Designing a nanobody against a Pseudoalteromonas DUF4144 family protein

The site on this DUF4144 family protein, from an unclassified Pseudoalteromonas, poses a problem of mixed chemistry. A glutamine-rich loop carrying a lysine adjoins a helix where a glutamate sits among leucines and a tryptophan, so a binder must accommodate polar, charged and oily groups close together. Nothing here rests on measurement: all structures and outcomes are computed predictions.

Target sequence: MAKKPYPRLLVLDQSIEFIDSEETFNDSLHGLDEATKRDTFYILEDGQCFDLAGNKVTTLGMAELTALVQQQLIAEGQCCVSKLQLQDVSQAFSLLSEWA

Starting nanobody: QVQLQESGGGLVQAGSSLRLACAATGSFSSILTSGWYRQAPGKQRGMVAIINSGGRTKYADSVKGRFTISRDNAKNTVYLQMNSLKPEDTATYYCHAKALVESGNPIILEHYWGQGTQVTVSS

Backbone model:
């Protein structure tokens, strides 16, 4: 029953963020209204997606995940990511993680 | 292909400073994260300092307040300023970069490591 809970990717307001702890997860959700929280979900390392209540939701396709990751990298100051295409979910984790 | 070239290591006395540099050259679209890792004899390689493309930094607890990582995006170079060096800082220091490279289409993620530079701090 227990799944490895971190790291995870938080999908919020058409953005995606690498989250490595429950503290960081809760900080990212602080102050959001309930409508926004209803549309928020997170992705585990195996690709399964969950809403904030912990209910399993439809998984993202690679095209959608790629677009989110591209947008986040652009927001972080990268300019040349239009050719990026994800092959799997683990690449999204690797791209957004700060670690080696 | 990306190459990381390290410089600035050496033998110094405790309390001294050193500045390491790591220059990235070759074919890449961007450097996402760069950092310094070190390995002392009999130890596993460990993170010393990392810096992401937006300038956010993280440090190992043992070097906080003494070491500063910085980058010069125009030169694709990351620096580690090491102050108040201690004998326990003795190690081989390795530069790391996580980079997006063109290997045809699409752009791919690669990790690169330097060959290491020795830092030795005598008492």
């Amino acid at each position: 029953m227990a799944k490895k809970p971190y790291p995870r990717l938080l999908v919020l307001d058409q953005s995606i963020e690498f989250i490595d702890s429950e503290e960081t997860f809760n900080d990212s959700l602080h102050g959001l209204d309930e409508a926004t929280k209803r549309d928020t979900f997170y992705i585990l390392e195996d690709g399964q997606c969950f809403d904030l209540a912990g209910n399993k939701v439809t998984t993202l396709g690679m095209a959608e995940l790629t677009a989110l990751v591209q947008q986040q990298l652009i927001a972080e100051g990268q300019c040349c990511v239009s050719k990026l295409q994800l092959q799997d979910v683990s690449q999204a984790f690797s791209l957004l993680s700060e670690w080696a | 292909q990306v190459q990381l070239q390290e410089s600035g290591g050496g033998l110094v006395q405790a309390g001294s400073s050193l500045r390491l540099a790591c220059a990235a050259t070759g074919s890449f679209s961007s450097i996402l994260t760069s950092g310094w890792y070190r390995q002392a004899p009999g130890k596993q390689r460990g993170m010393v300092a990392i810096i992401n493309s937006g300038g956010r930094t993280k440090y190992a607890d043992s070097v906080k307040g003494r070491f500063t990582i910085s980058r010069d995006n125009a030169k694709n170079t990351v620096y580690l300023q090491m102050n108040s060096l201690k004998p326990e800082d003795t190690a081989t220091y390795y530069c790391h970069a996580k980079a997006l490279v063109e290997s045809g289409n699409p752009i791919i993620l690669e990790h690169y490591w330097g060959q290491g530079t020795q830092v030795t701090v005598s008492s």

Residues are numbered sequentially along each chain, without an antibody numbering scheme. Initially the binder's CDR1 loop meets target Gln78, CDR2 reaches target Gln78, Glu98 and Trp99, and CDR3 spans the loop and helix. Each round mutates the template, meaning the best design so far.

1. I107W: predicted binding holds steady versus the template. In CDR3, tryptophan rests against target Lys83 as isoleucine does, and adds backbone hydrogen bonds to target Lys83 and Gln85. The binder shifts, gaining bonds through its Thr33 and Asn52 but losing framework contacts with target Trp99 and Ala100. These changes may cancel, and the mutation is not kept.

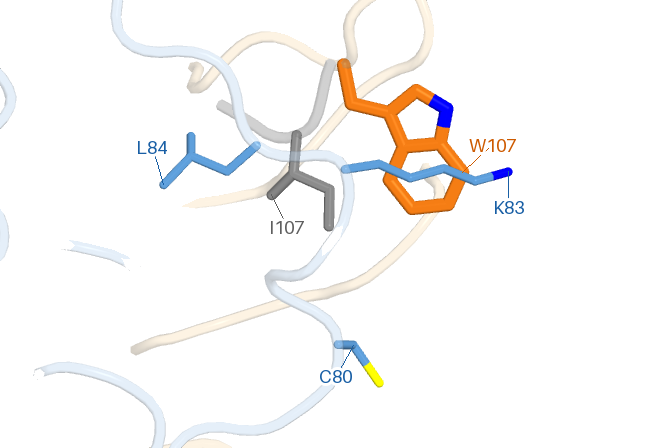
I107W beside target Cys80, Lys83 and Leu84, with the old side chain gray, the new one orange and target residues blue. In every panel, a dashed line is a polar contact in that particular model; only those that persist from model to model count as bonds in the text.

2. Consequence of P106V: strengthened binding in the model. Both residues at this CDR3 position lie against target Gln85, but the pose moves. Binder Ile107 pairs its backbone with target Gln85, binder Leu109 reaches target Gln91, and binder Asn52 bonds to target Glu98, while some framework contacts go. Removing proline's ring may free the loop to align with the target. Val106 enters the template.

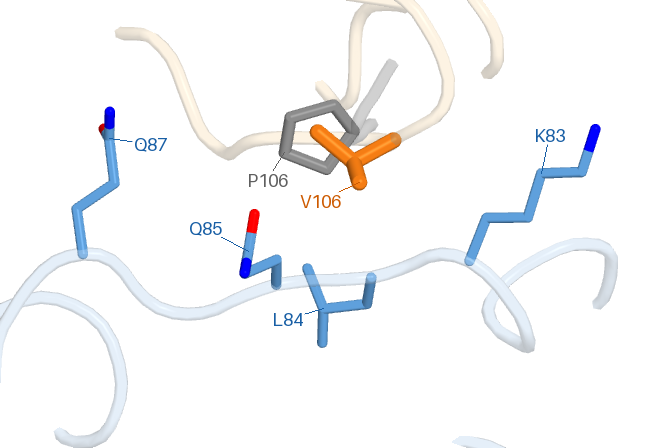
P106V with target Lys83, Leu84, Gln85 and Gln87.

3. Judged against the template, I108E is predicted to confer greatly diminished binding. The CDR3 isoleucine only grazes target Gln85 and Gln87, and the mutant cannot be placed reliably on the target. A charge may be unwelcome here, but the contacts cannot establish why. Ile108 stays.

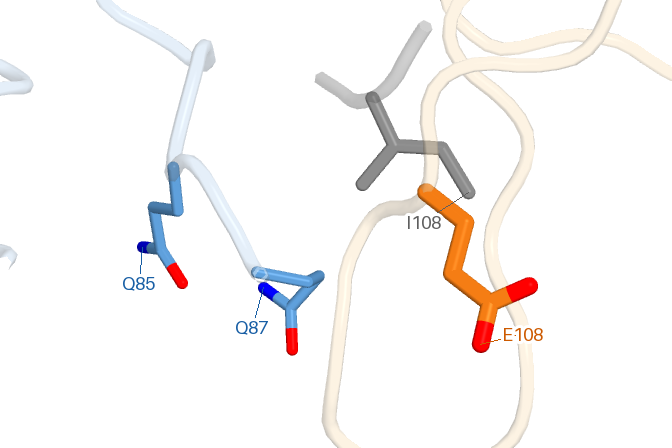
I108E near target Gln85 and Gln87.

4. Assessed S53T. Predicted verdict: neutral. The CDR2 serine hydrogen-bonds to target Gln78, whereas threonine, despite keeping a hydroxyl, hardly reaches it. That bond appears to contribute little in this pose, and the template is unchanged.

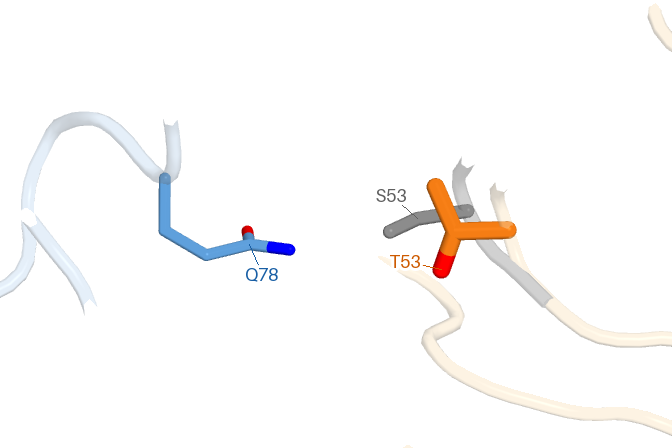
S53T next to target Gln78.

5. R56K: predicted binding deteriorates versus the template. The CDR2 arginine forms a salt bridge with target Glu98, which lysine scarcely contacts. Both are positive, so arginine's longer reach and broad guanidinium group probably make the difference in this pose. Arg56 stays.

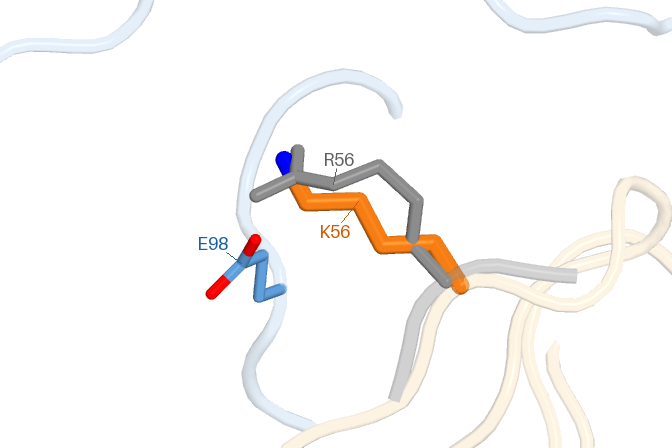
R56K and target Glu98, with the old binder laid onto the new pose.

6. Consequence of I107D: greatly strengthened predicted binding. Aspartate keeps isoleucine's backbone bonds to target Lys83 and Gln85, and still lies against that lysine. The pose shifts, bringing binder Thr33 to target Gln78 and Glu98, while binder Asn52 and Arg56 lose their bonds to that glutamate. Attraction to the lysine could help, as could removing an oily group from polar surroundings. Asp107 is carried forward.

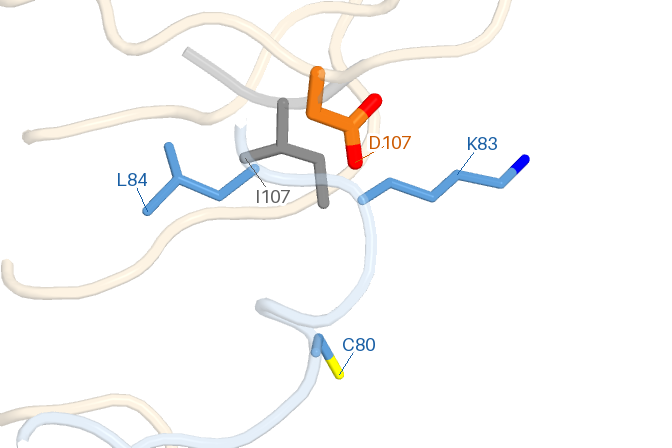
I107D with target Cys80, Lys83 and Leu84.

7. Judged against the template, R56S confers no appreciable change in predicted binding. Binder Arg56 now leans on target Trp99 without its former salt bridge, and serine finds no lasting contact. Binder Thr33 also lets go of target Gln78 and Glu98. The arginine seems to matter only while it forms the bridge. The mutation is not adopted.

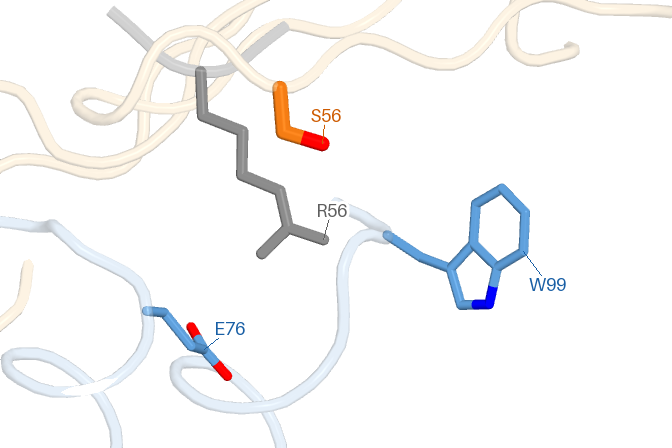
R56S with target Glu76 and Trp99.

8. Assessed D107F. Predicted verdict: a large loss. The backbone bonds to target Lys83 and Gln85 persist, as does the packing against the lysine, so the contacts do not explain the drop. A bulky hydrophobic ring may suit these polar surroundings poorly. Asp107 remains.

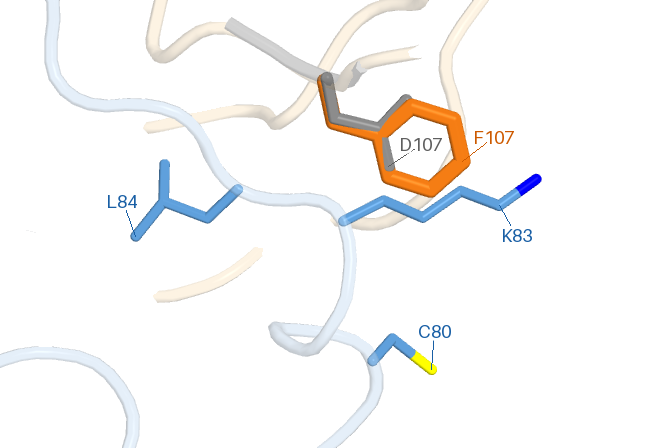
D107F beside target Cys80, Lys83 and Leu84.

9. S30L with L32Q: modelled binding deteriorates versus the template. In CDR1, position 30 remains peripheral, brushing target Cys79 and Val81 instead of Cys80. Position 32 gives up hydrophobic packing on target Val81 for contacts and hydrogen bonds with target Gln78 and Leu95, and the binder shifts. The new bonds may not repay the cost of stripping water from glutamine, but neither mutation can be blamed alone. Both are dropped.

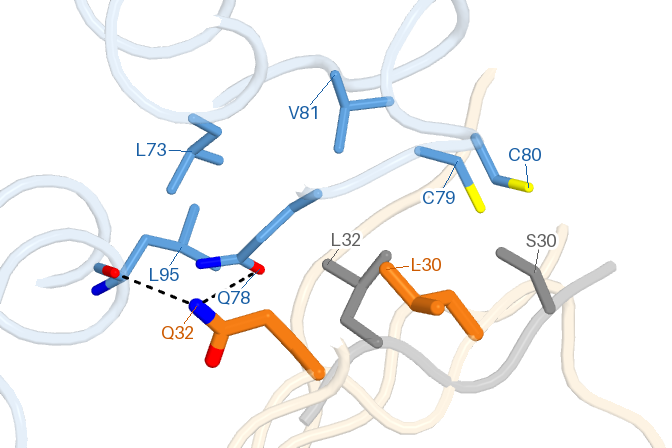
S30L and L32Q among target Gln78, Cys79, Cys80, Val81 and Leu95.

10. Consequence of T33I: preserved binding in the model. Isoleucine loses the CDR1 threonine's hydrogen bonds to target Gln78 and Glu98 but still rests on the glutamate. A neutral, beta-branched side chain apparently suffices, with or without a hydroxyl. The template keeps Thr33.

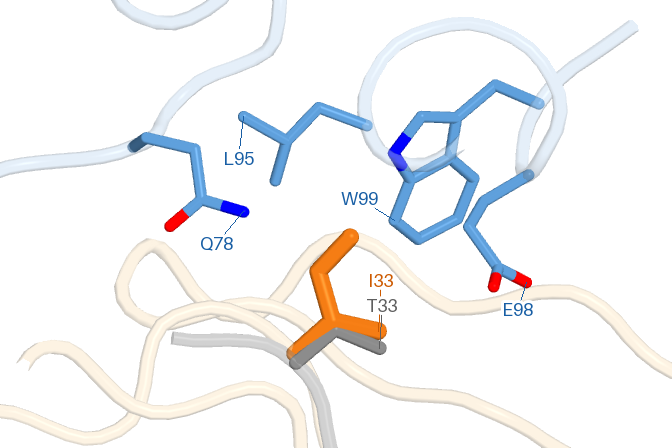
T33I with target Gln78, Leu95, Glu98 and Trp99.

11. Judged against the template, T33K confers sharply diminished predicted binding. Lysine trades threonine's contacts for a bond to the backbone of target Ser97 and forms no salt bridge with target Glu98. Binder Arg56 regains that bridge, but binder Ile50 and Asn52 come off target Trp99. Since isoleucine is tolerated, lysine's length or charge probably disturbs the neighbouring packing. It is discarded.

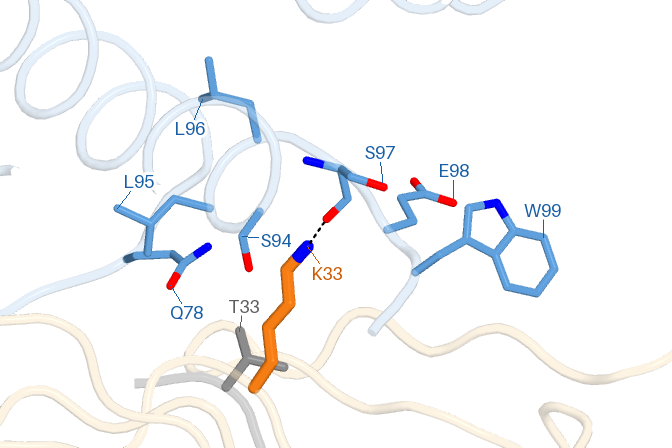
T33K with target Gln78 and the stretch from Ser94 to Trp99.

12. Assessed N52E. Predicted verdict: loss. The CDR2 asparagine bonds to the backbone of target Glu76 and nestles against target Gln78 and Trp99, while glutamate merely skims Gln78. A carboxylate cannot donate a hydrogen bond and may be repelled by the target's nearby glutamates. Asn52 stays.

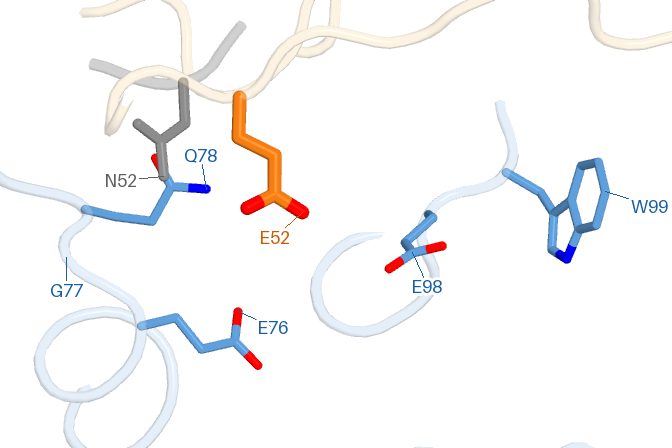
N52E among target Glu76, Gly77, Gln78, Glu98 and Trp99.

13. L109N: computed binding deteriorates versus the template. The CDR3 leucine covers Gln91 and Leu95 on the target helix, whereas asparagine touches only Leu95. The polar side chain probably makes a poorer cover for this patch, and Leu109 is retained.

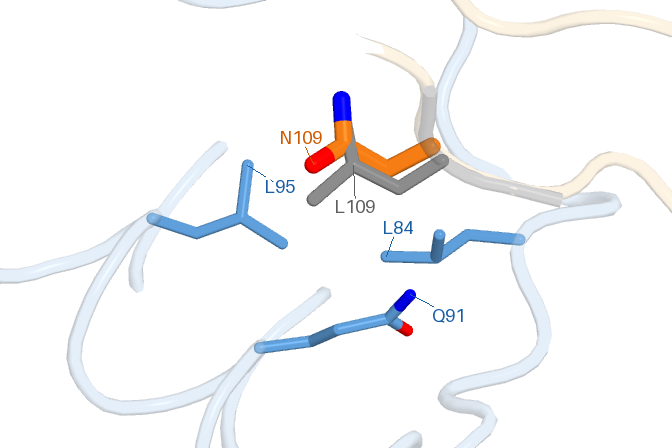
L109N against target Leu84, Gln91 and Leu95.

14. Consequence of S30A with D107G: preserved predicted binding. Alanine, like serine, makes only glancing contact with target Cys80. Glycine keeps the backbone bonds to target Lys83 and Gln85 but no longer packs against the lysine. Elsewhere, binder Leu32 and Leu100 gain packing on target Gln78 and Leu84, respectively. Unless these changes mask a loss, avoiding hydrophobic bulk at binder position 107 seems more important than supplying a charge. Neither mutation is kept.

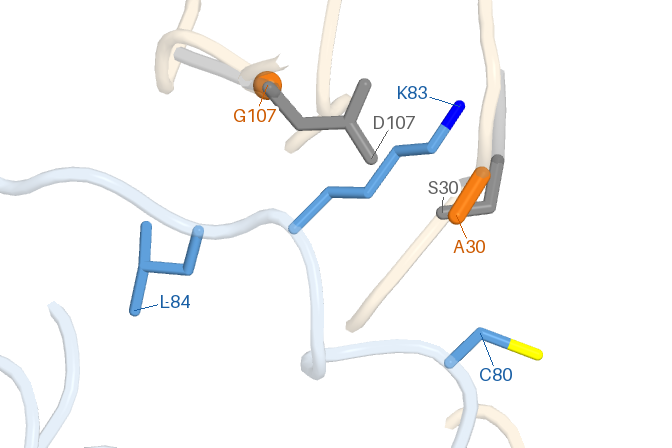
S30A and D107G with target Cys80, Lys83 and Leu84.

15. Judged against the template, T57I leaves predicted binding about the same. Either side chain at this CDR2 position sits at the fringe of target Trp99. Binder Thr33, Asn52 and Ser53 lose hydrogen bonds to the target loop at no evident cost, suggesting that those bonds are dispensable. The template stands.

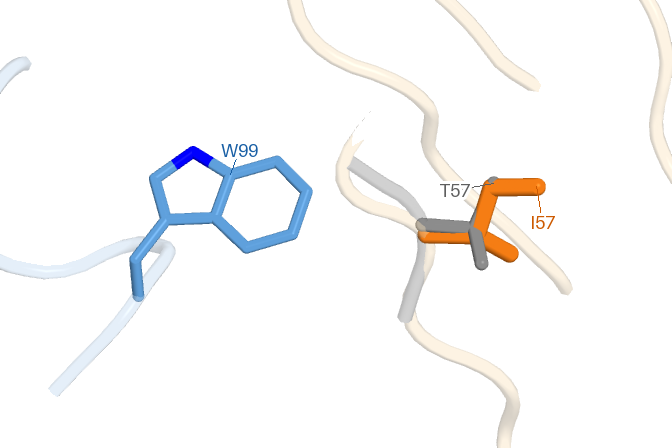
T57I near target Trp99.

16. Assessed S53N with K98I. Predicted verdict: gain. In CDR2, asparagine keeps serine's bond to the backbone of target Cys79 and lies against target Gln78 instead of bonding to it. In CDR3, lysine's bonds to target Ser94 and salt bridge with target Glu98 give way to isoleucine packing on target Leu95. Hydrophobic contact may be worth more here than polar bonds that compete with water, though neither mutation is tested alone. Both enter the template.

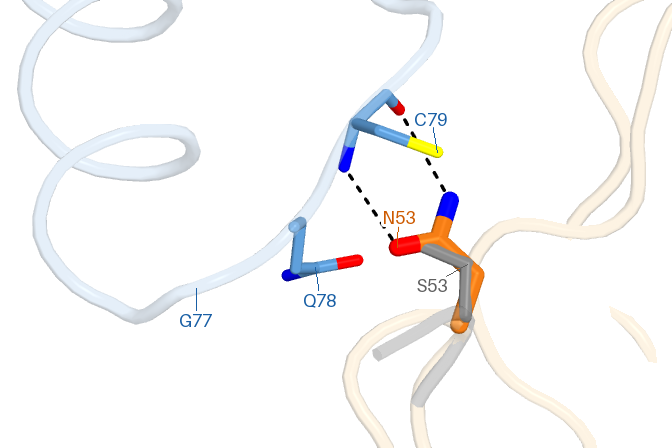
S53N beside target Gly77, Gln78 and Cys79.

The best design combines S53N, K98I, P106V and I107D. It is predicted to bind far better than the starting nanobody, and its interface is modelled with confidence.

Final sequence: QVQLQESGGGLVQAGSSLRLACAATGSFSSILTSGWYRQAPGKQRGMVAIINNGGRTKYADSVKGRFTISRDNAKNTVYLQMNSLKPEDTATYYCHAIALVESGNVDILEHYWGQGTQVTVSS

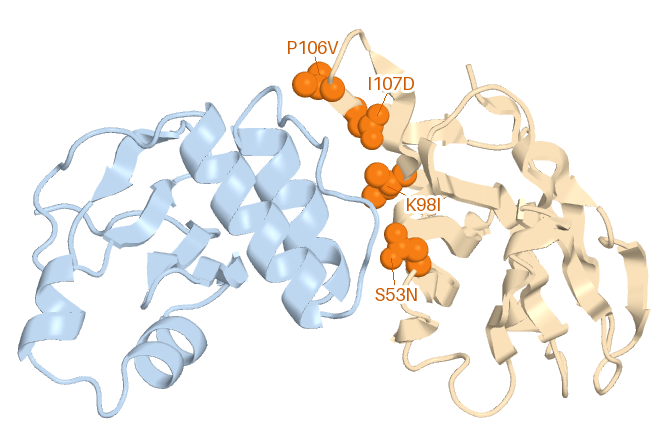
The whole final complex, with the target pale blue, the binder pale orange and side chains that differ from the start as orange spheres.

The predictions favor a CDR3 that pairs its backbone with target Lys83 and Gln85, using valine rather than proline at binder position 106 and aspartate, or possibly glycine, at 107. Around that pairing they favor aliphatic side chains: binder Ile108 on target Gln87, and binder Leu109 on target Leu84, Gln91 and Leu95. Binder Ile98 also meets target Leu95, but is supported only together with binder Asn53.

Around target Gln78, Glu98 and Trp99, the models prefer neutral binder residues, with threonine or isoleucine at 33 and asparagine at 52. Binder Ile50, Arg56 and Lys58 also rest against the tryptophan, though the arginine is replaceable once its salt bridge is gone. On the binder, the predictions argue against lysine at 33, glutamate at 52 or 108, hydrophobic bulk at 107, asparagine at 109, and the pairing of S30L with L32Q.